Mutating a minibinder against an aminoglycoside phosphotransferase family protein

The target was an aminoglycoside phosphotransferase family protein from an uncultured Acetatifactor species.

Target sequence: MDSHLIESNYDLKVSDMRLLEEHFGTEIYLIEAGAQKYIVKAMPLYFENVENEGFITEYLSGRSHKVARLIKSRDGSYVIRTPKFQFTVQEYIEGKTLPVNSAPKWFLEKSAEFLGKTTRDLQNYGTLSLRFGRDFFAADTAIRKKQQYVSELEQAKESGNRKIAPIWEEQIRHLERISEFKIDTDKLTYANSHCDFHIGQVIVKDYDITVIDWSSACRLPVCLDVITSYVFASPNCGEGAVDAEGLNGYIQAYMRHFPLREYDIKAMPYVLYFWHCVCNYRPDELAGIAENYRPIALLVQKLLNWLYVHVEELSEALEL

Starting binder sequence: MTKLEKLRFAVRAQGAKTKKEAEYLLNELKEYLKDAKENGGTEEEIKTAELLIAEVENQLRTF

Here is the predicted structure of the unmutated complex.
């Protein structure tokens, strides 16, 4: 990725370009063009539906939601594709992100309100792709994943990797635990949502928020977005425990704008545990084999260990 | 980074958001495994590729 490729496809004269972040196949740049700043995201070609971020953010911005919009190229497209990669250009949002589990009360109130309002308004956008198939929360999902990780454990023991073997044993115990859950997806509320809503996706300035990275927007059990966004933002959750009083307040703020059923609320801790156990438990990061996402990996580990003991108690403490 | 390390990262850290993305990764892993078996890949490389294939196949069942 270089500035010439940007200038040839966009009406921008790039005066500065700096790499902010790189993950294998994905690069994020800050660019300056005149007095304006922009974010450029380069992605592998196999990433699907990249244009959706452009359409979704334009839709939400048209309804006065504070989001980072994608810039259209000279030909009116949100995405430029080369033979080797695809890229987008988006608005740069002034402000800062807050550290995980450092959110002040005003941030939690704004975030719950924002998530509720955007979920409400996205019902009129159209039906986004389903994030999870109907059988995702079934016991078989956990059992298949457990069988795979028994194989990973055997490989770790054979290689003498003392750091990763206990981590796989821990995940196997979690998979056994969640395989006993009876999550009835017919009773869950599915709707279009951000699907990656956490404190790191929120730019703060002047006691207000702008929400970025709508690339994951999809249809899912919305209770997952609600509880996940709380547990990674609230200072009360920084050691893995989930405080029912703070979470109840967050749920009530969300519900002022988008309704939840009693089952959504009561199932929420089980949905959280199941999804993070299957999709977000990160053995390589915990073992020090990979460094990307290690702080989040450690927090998820603490959260799952707490839920192993307390998931029923948390569910019982949540109120409609 | 090796091709296998890139594929491991794509499967485990980055993840697939759609069925088509997962199918792409599965095809890449199967091609890697075939090449490793034919061209003297180590036993560890072959076993790792097989485990990643199983992981993506399990992910595909969830879409």
């Amino acid at each position: 990725m270089d500035s010439h490729l940007i200038e040839s496809n966009y009406d921008l004269k790039v005066s500065d370009m700096r790499l902010l972040e790189e993950h294998f196949g994905t690069e994020i740049y800050l660019i300056e063009a005149g007095a304006q700043k922009y974010i450029v995201k380069a992605m592998p070609l196999y990433f699907e539906n990249v244009e959706n971020e452009g359409f979704i953010t334009e839709y939400l911005s048209g309804r006065s939601h504070k989001v980072a919009r994608l810039i259209k190229s000279r030909d009116g497209s949100y995405v430029i594709r080369t033979p080797k990669f695809q890229f987008t250009v988006q608005e740069y949002i002034e402000g800062k992100t807050l550290p995980v589990n450092s959110a002040p009360k005003w941030f939690l109130e704004k975030s719950a309100e924002f998530l509720g309002k955007t979920t409400r308004d996205l019902q009129n956008y159209g039906t986004l792709s389903l994030r999870f198939g109907r059988d995702f929360f079934a016991a078989d999902t956990a059992i298949r994943k457990k069988q795979q990780y028994v194989s990973e454990l055997e490989q770790a023991k054979e290689s003498g990797n003392r750091k990763i073997a206990p981590i796989w044993e821990e995940q196997i115990r979690h998979l056994e635990r969640i395989s006993e859950f009876k999550i009835d997806t017919d009773k869950l509320t599915y709707a279009n949502s951000h699907c990656d809503f956490h404190i790191g996706q929120v730019i703060v300035k002047d006691y207000d928020i702008t929400v970025i990275d709508w690339s994951s927007a999809c249809r899912l059990p919305v209770c997952l977005d609600v509880i996940t966004s709380y547990v990674f933002a609230s200072p009360n959750c920084g050691e893995g425990a989930v405080d029912a009083e703070g979470l109840n307040g967050y749920i009530q703020a969300y519900m002022r704008h988008f309704p939840l059923r009693e089952y959504d609320i009561k199932a929420m801790p089980y949905v959280l545990y199941f999804w993070h156990c299957v999709c977000n438990y990160r053995p390589d990061e915990l073992a020090g084999i990979a460094e990307n996402y290690r702080p989040i990996a450690l927090l998820v580990q603490k959260l799952l260990n707490w839920l192993y003991v307390h998931v029923e108690e948390l569910s019982e403490a949540l109120e409609l | 980074m090796t091709k296998l390390e890139k594929l491991r990262f794509a499967v485990r850290a980055q993840g697939a958001k759609t069925k088509k993305e997962a199918e792409y990764l599965l095809n890449e892993l199967k091609e890697y495994l075939k090449d490793a078996k034919e061209n003297g890949g180590t036993e560890e490389e072959i076993k790792t590729a097989e485990l990643l294939i199983a992981e993506v196949e399990n992910q595909l069942r969830t879409f």

Every structure and binding outcome here was computed, not measured.

With A13V+L51M, the binder's predicted affinity stayed about where it was. In binder helix 1, V13 lay against target Y293, whereas the alanine had made a backbone hydrogen bond to target R282. In helix 3, M51 kept the leucine's contacts with target S151 and E152 and also reached Q155. These exchanges brought no net benefit, and the starting design remained the parent.

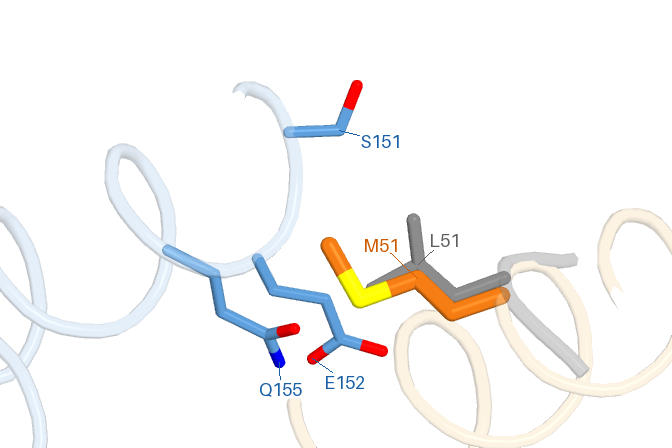
L51M beside target S151, E152 and Q155, with the old side chain gray, the new one orange and target residues blue. The close-ups each come from a single predicted structure, whose polar contacts are dashed; only those that persist from model to model count as bonds in the text.

Making E21D sent predicted binding sharply down. E21, in binder helix 2, had rested against target Y46, F47 and E48 and hydrogen-bonded to the E48 backbone. The mutant could not be placed reliably on the target. Aspartate keeps the charge but is one carbon shorter, so reach probably mattered here.

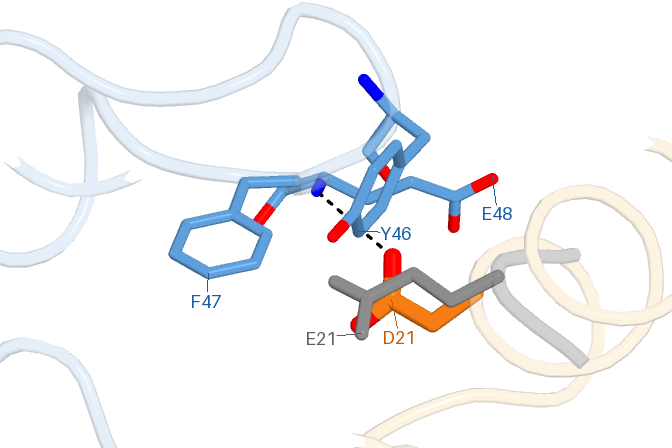
E21D with target Y46, F47 and E48.

When the binder took on R12G+R61E, the result was a large predicted loss of binding, with no dependable model of the complex. In helix 1, R12 had formed a salt bridge with target E152 and touched W168, and glycine has no side chain for either job. R61, in helix 3, had sat near the like charge of target R144, so glutamate there looked reasonable. Losing R12 was the likelier cause, though the mutations were not separated.

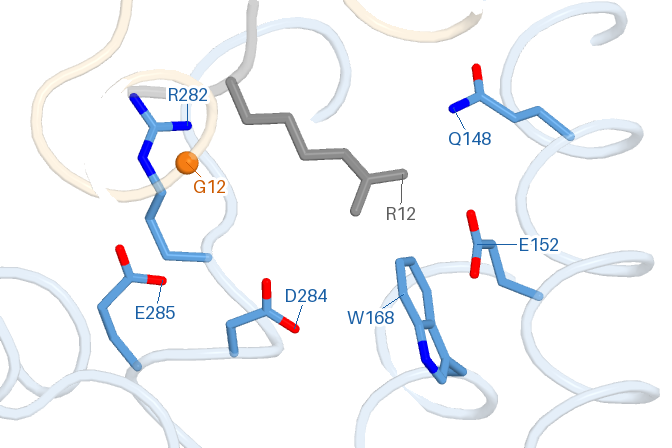
R12G amid target Q148, E152, W168, R282, D284 and E285.

As I read the prediction, E21F+T62F was a heavy loss for binding. The binding mode became uncertain. Phenylalanine at binder position 21 could not supply the glutamate's hydrogen bond to target E48. It also added bulk at the end of helix 3, where T62 had touched target F136 and made a backbone hydrogen bond with G133. Either change could have contributed.

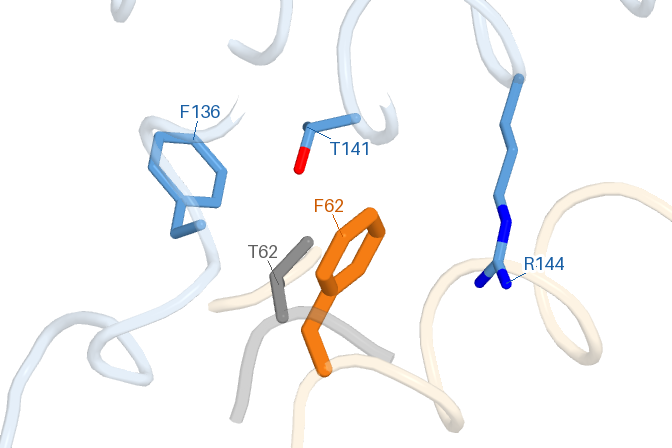
T62F near target F136, T141 and R144.

With Y24L+R61K, modelled affinity hardly moved, and the parent was kept. L24, in binder helix 2, met target Y46 as the tyrosine had, suggesting that an aromatic ring was optional. K61 only grazed target D135 and R144. Elsewhere, binder R8 gained a salt bridge to target E152 and binder A16 and K17 reached target R131, while contacts with target W168, R282 and S216 disappeared.

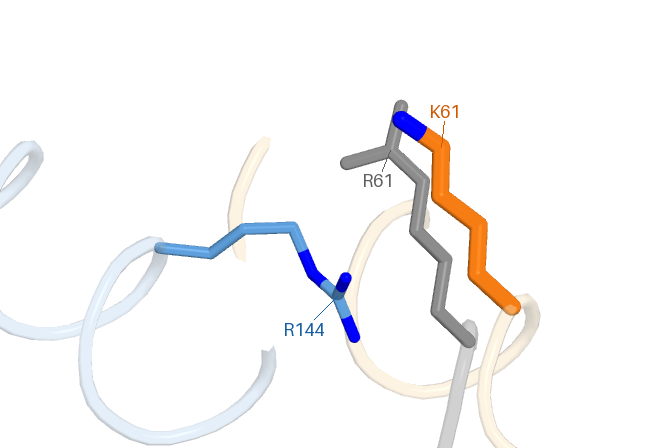
R61K next to target R144.

Making A16Y+N58Q left expected binding much the same, so neither mutation was retained. Binder A16, in the loop after helix 1, had no steady partner, and tyrosine merely brushed target R131. Q58, in helix 3, leaned on target R144 just as the asparagine had. Neighboring contacts were reshuffled, but the larger side chains themselves seemed to find little new to hold.

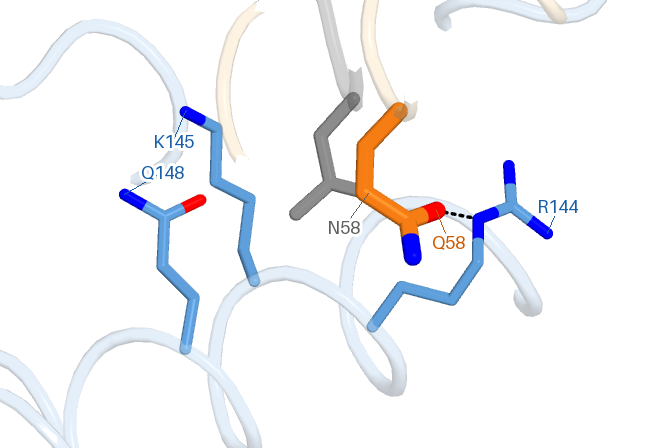
N58Q with target R144, K145 and Q148.

Once the binder took on E44T+L51F, predicted binding improved, and this mutant became the parent. In helix 3, T44 gave up the glutamate's faint contact with target Q155. F51 covered target S151, E152 and Q155 and made a backbone hydrogen bond to Q148. Binder F9 also gained target Y293, while binder R12 left target W168. A broad ring may suit the carbon portions of this polar target helix, although removing the charge of E44 could also have helped.

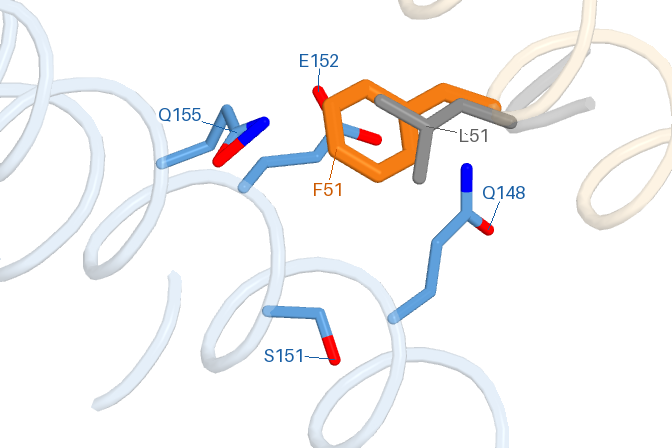
L51F against target Q148, S151, E152 and Q155.

To my eye, K6W+F9G was a gain for predicted binding, and both helix 1 mutations were carried forward. Binder K6 had scarcely reached target F24, whereas W6 lay against F24 and Y46 and hydrogen-bonded to the F24 backbone. G9 surrendered most of the phenylalanine's contact with target F24 and Y293, and binder A13 now met F24. Tryptophan offers both an aromatic face and a hydrogen-bond donor, and glycine plausibly made room for this arrangement.

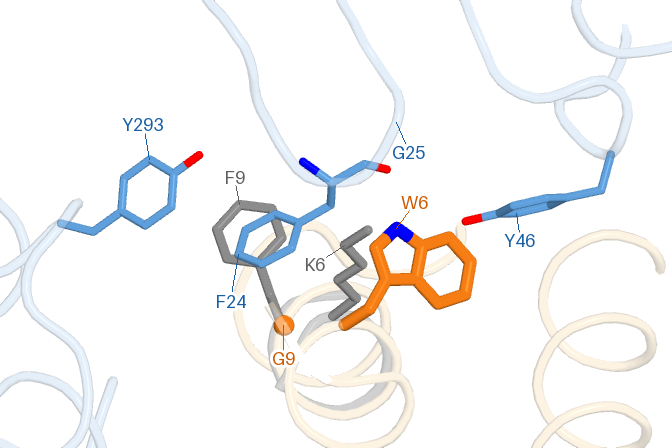
K6W+F9G with target F24, G25, Y46 and Y293.

With E21L, predicted affinity fell steeply, and no trustworthy bound arrangement emerged. In the parent, binder E21 still contacted target Y46 and F47 and the backbone of E48. Leucine can lie against aromatic rings, but its side chain cannot accept a hydrogen bond. Together with the aspartate result, this suggested a need for both length and a polar tip.

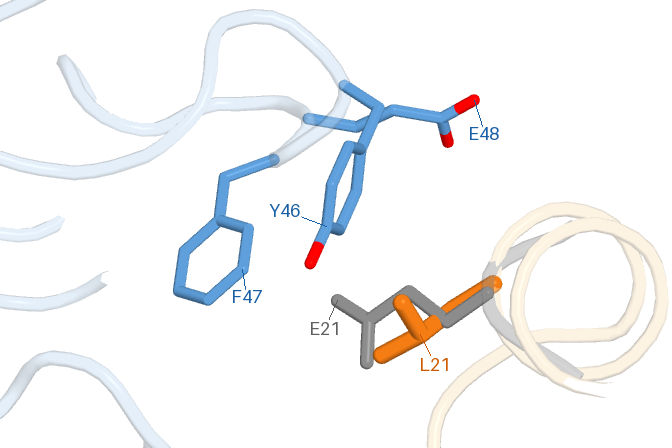
E21L beside target Y46, F47 and E48.

Making A54L raised predicted binding and gave a new parent. In binder helix 3, the alanine had only just reached target Q148, and leucine settled against it, probably filling spare space. Binder K17 gained a hydrogen bond to target S215. The backbone hydrogen bond from binder F51 to target Q148 vanished, so it was apparently dispensable.

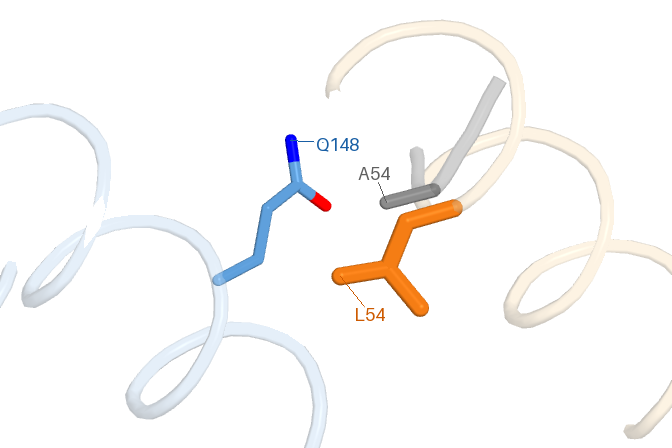
A54L against target Q148.

When the binder took on K17E+K20R, a loss of binding was predicted, and the parent stood. Binder loop residue K17 had hydrogen-bonded to target S215 and S216, but glutamate kept only S216. R20, in helix 2, touched target E48 as the lysine had, while binder K47 lost target Q155. I suspected the charge reversal more than the conservative swap, though neither was tested alone.

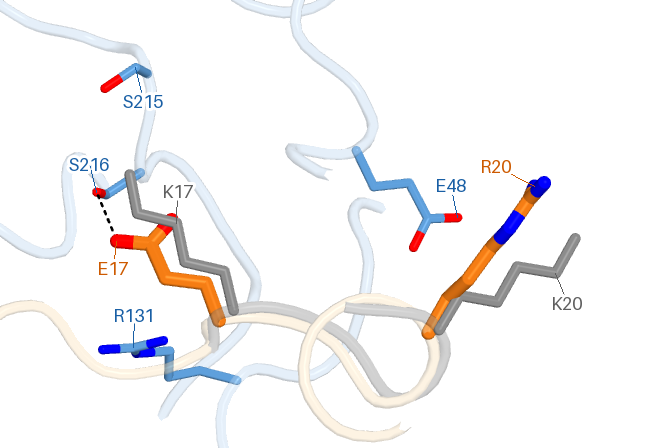
K17E+K20R with target E48, R131, S215 and S216.

The way I saw the model, E21Q+Y24P was a major loss for binding. The complex could not be predicted with confidence. Glutamine preserved the length of binder E21 but removed its charge beside the target's Y46 to E48 loop. Proline replaced a side chain resting on target Y46 and probably disturbed binder helix 2, so this mutant could not show whether glutamine alone was acceptable.

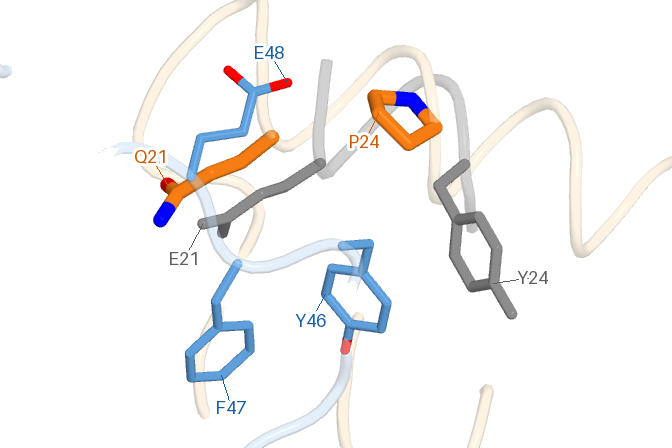
E21Q+Y24P near target Y46, F47 and E48.

With T18M+K47I, computed affinity dropped greatly. Binder loop residue T18 had touched and hydrogen-bonded to target E48, which methionine, lacking a hydroxyl, only skimmed. In helix 3, I47 kept little of the lysine's contact with target Q155. The binder shifted on the target, and its K17 lost the bond to target S215. Both mutations put hydrophobic groups opposite polar partners, and either might have been responsible.

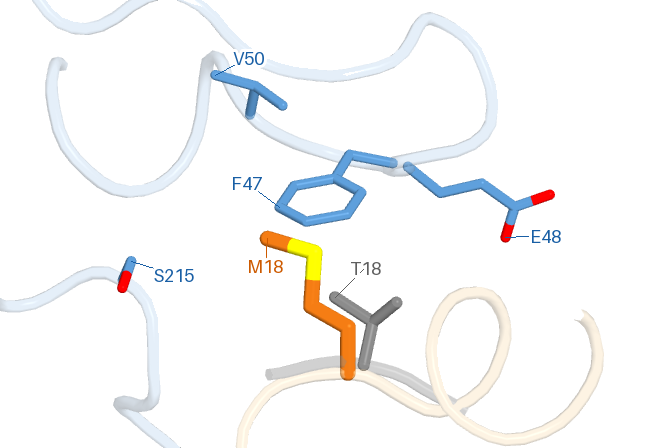
T18M, with the old binder overlaid on the new pose, near target F47, E48, V50 and S215.

Making G9F drove predicted binding far down. The restored ring in binder helix 1 contacted target F24 and A290, where glycine had hardly touched F24, while binder K17 lost its bond to target S215. The contacts did not readily explain so large a drop. Earlier parents had accommodated F9, so I inferred that it conflicted with a later mutation, most plausibly W6, which also used target F24.

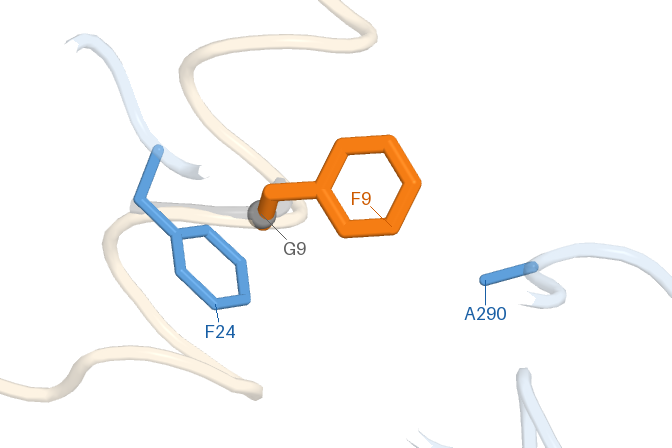
G9F with target F24 and A290.

The best design was the parent carrying K6W+F9G+E44T+L51F+A54L. It was predicted to bind far better than the starting design, with a confidently modelled interface.

Final binder sequence: MTKLEWLRGAVRAQGAKTKKEAEYLLNELKEYLKDAKENGGTETEIKTAEFLILEVENQLRTF

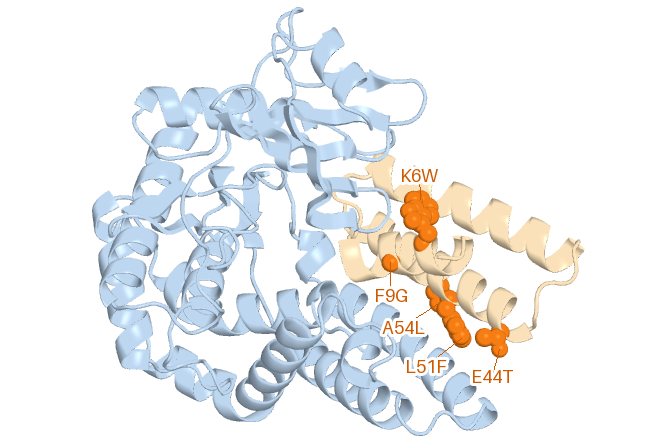
The final complex, with the target pale blue, the binder pale orange and side chains that differ from the start as orange spheres.

Overall, the predictions favored glutamate at binder position 21 against the target's Y46 to E48 loop, tryptophan at 6 paired with glycine at 9 around target F24, and large hydrophobic side chains on the target helix spanning Q148 to Q155: phenylalanine at 51, tested only alongside T44, and leucine at 54. With less certainty, because they were changed only in pairs, they favored keeping binder R12 for target E152, K17 for S215 and S216, T18 for E48 and K47 for Q155. Binder positions 13, 16, 24, 58 and 61 tolerated some substitutions without predicted benefit. The changes to avoid were a shorter or nonpolar residue at 21, phenylalanine at 9 alongside W6, and probably proline within helix 2.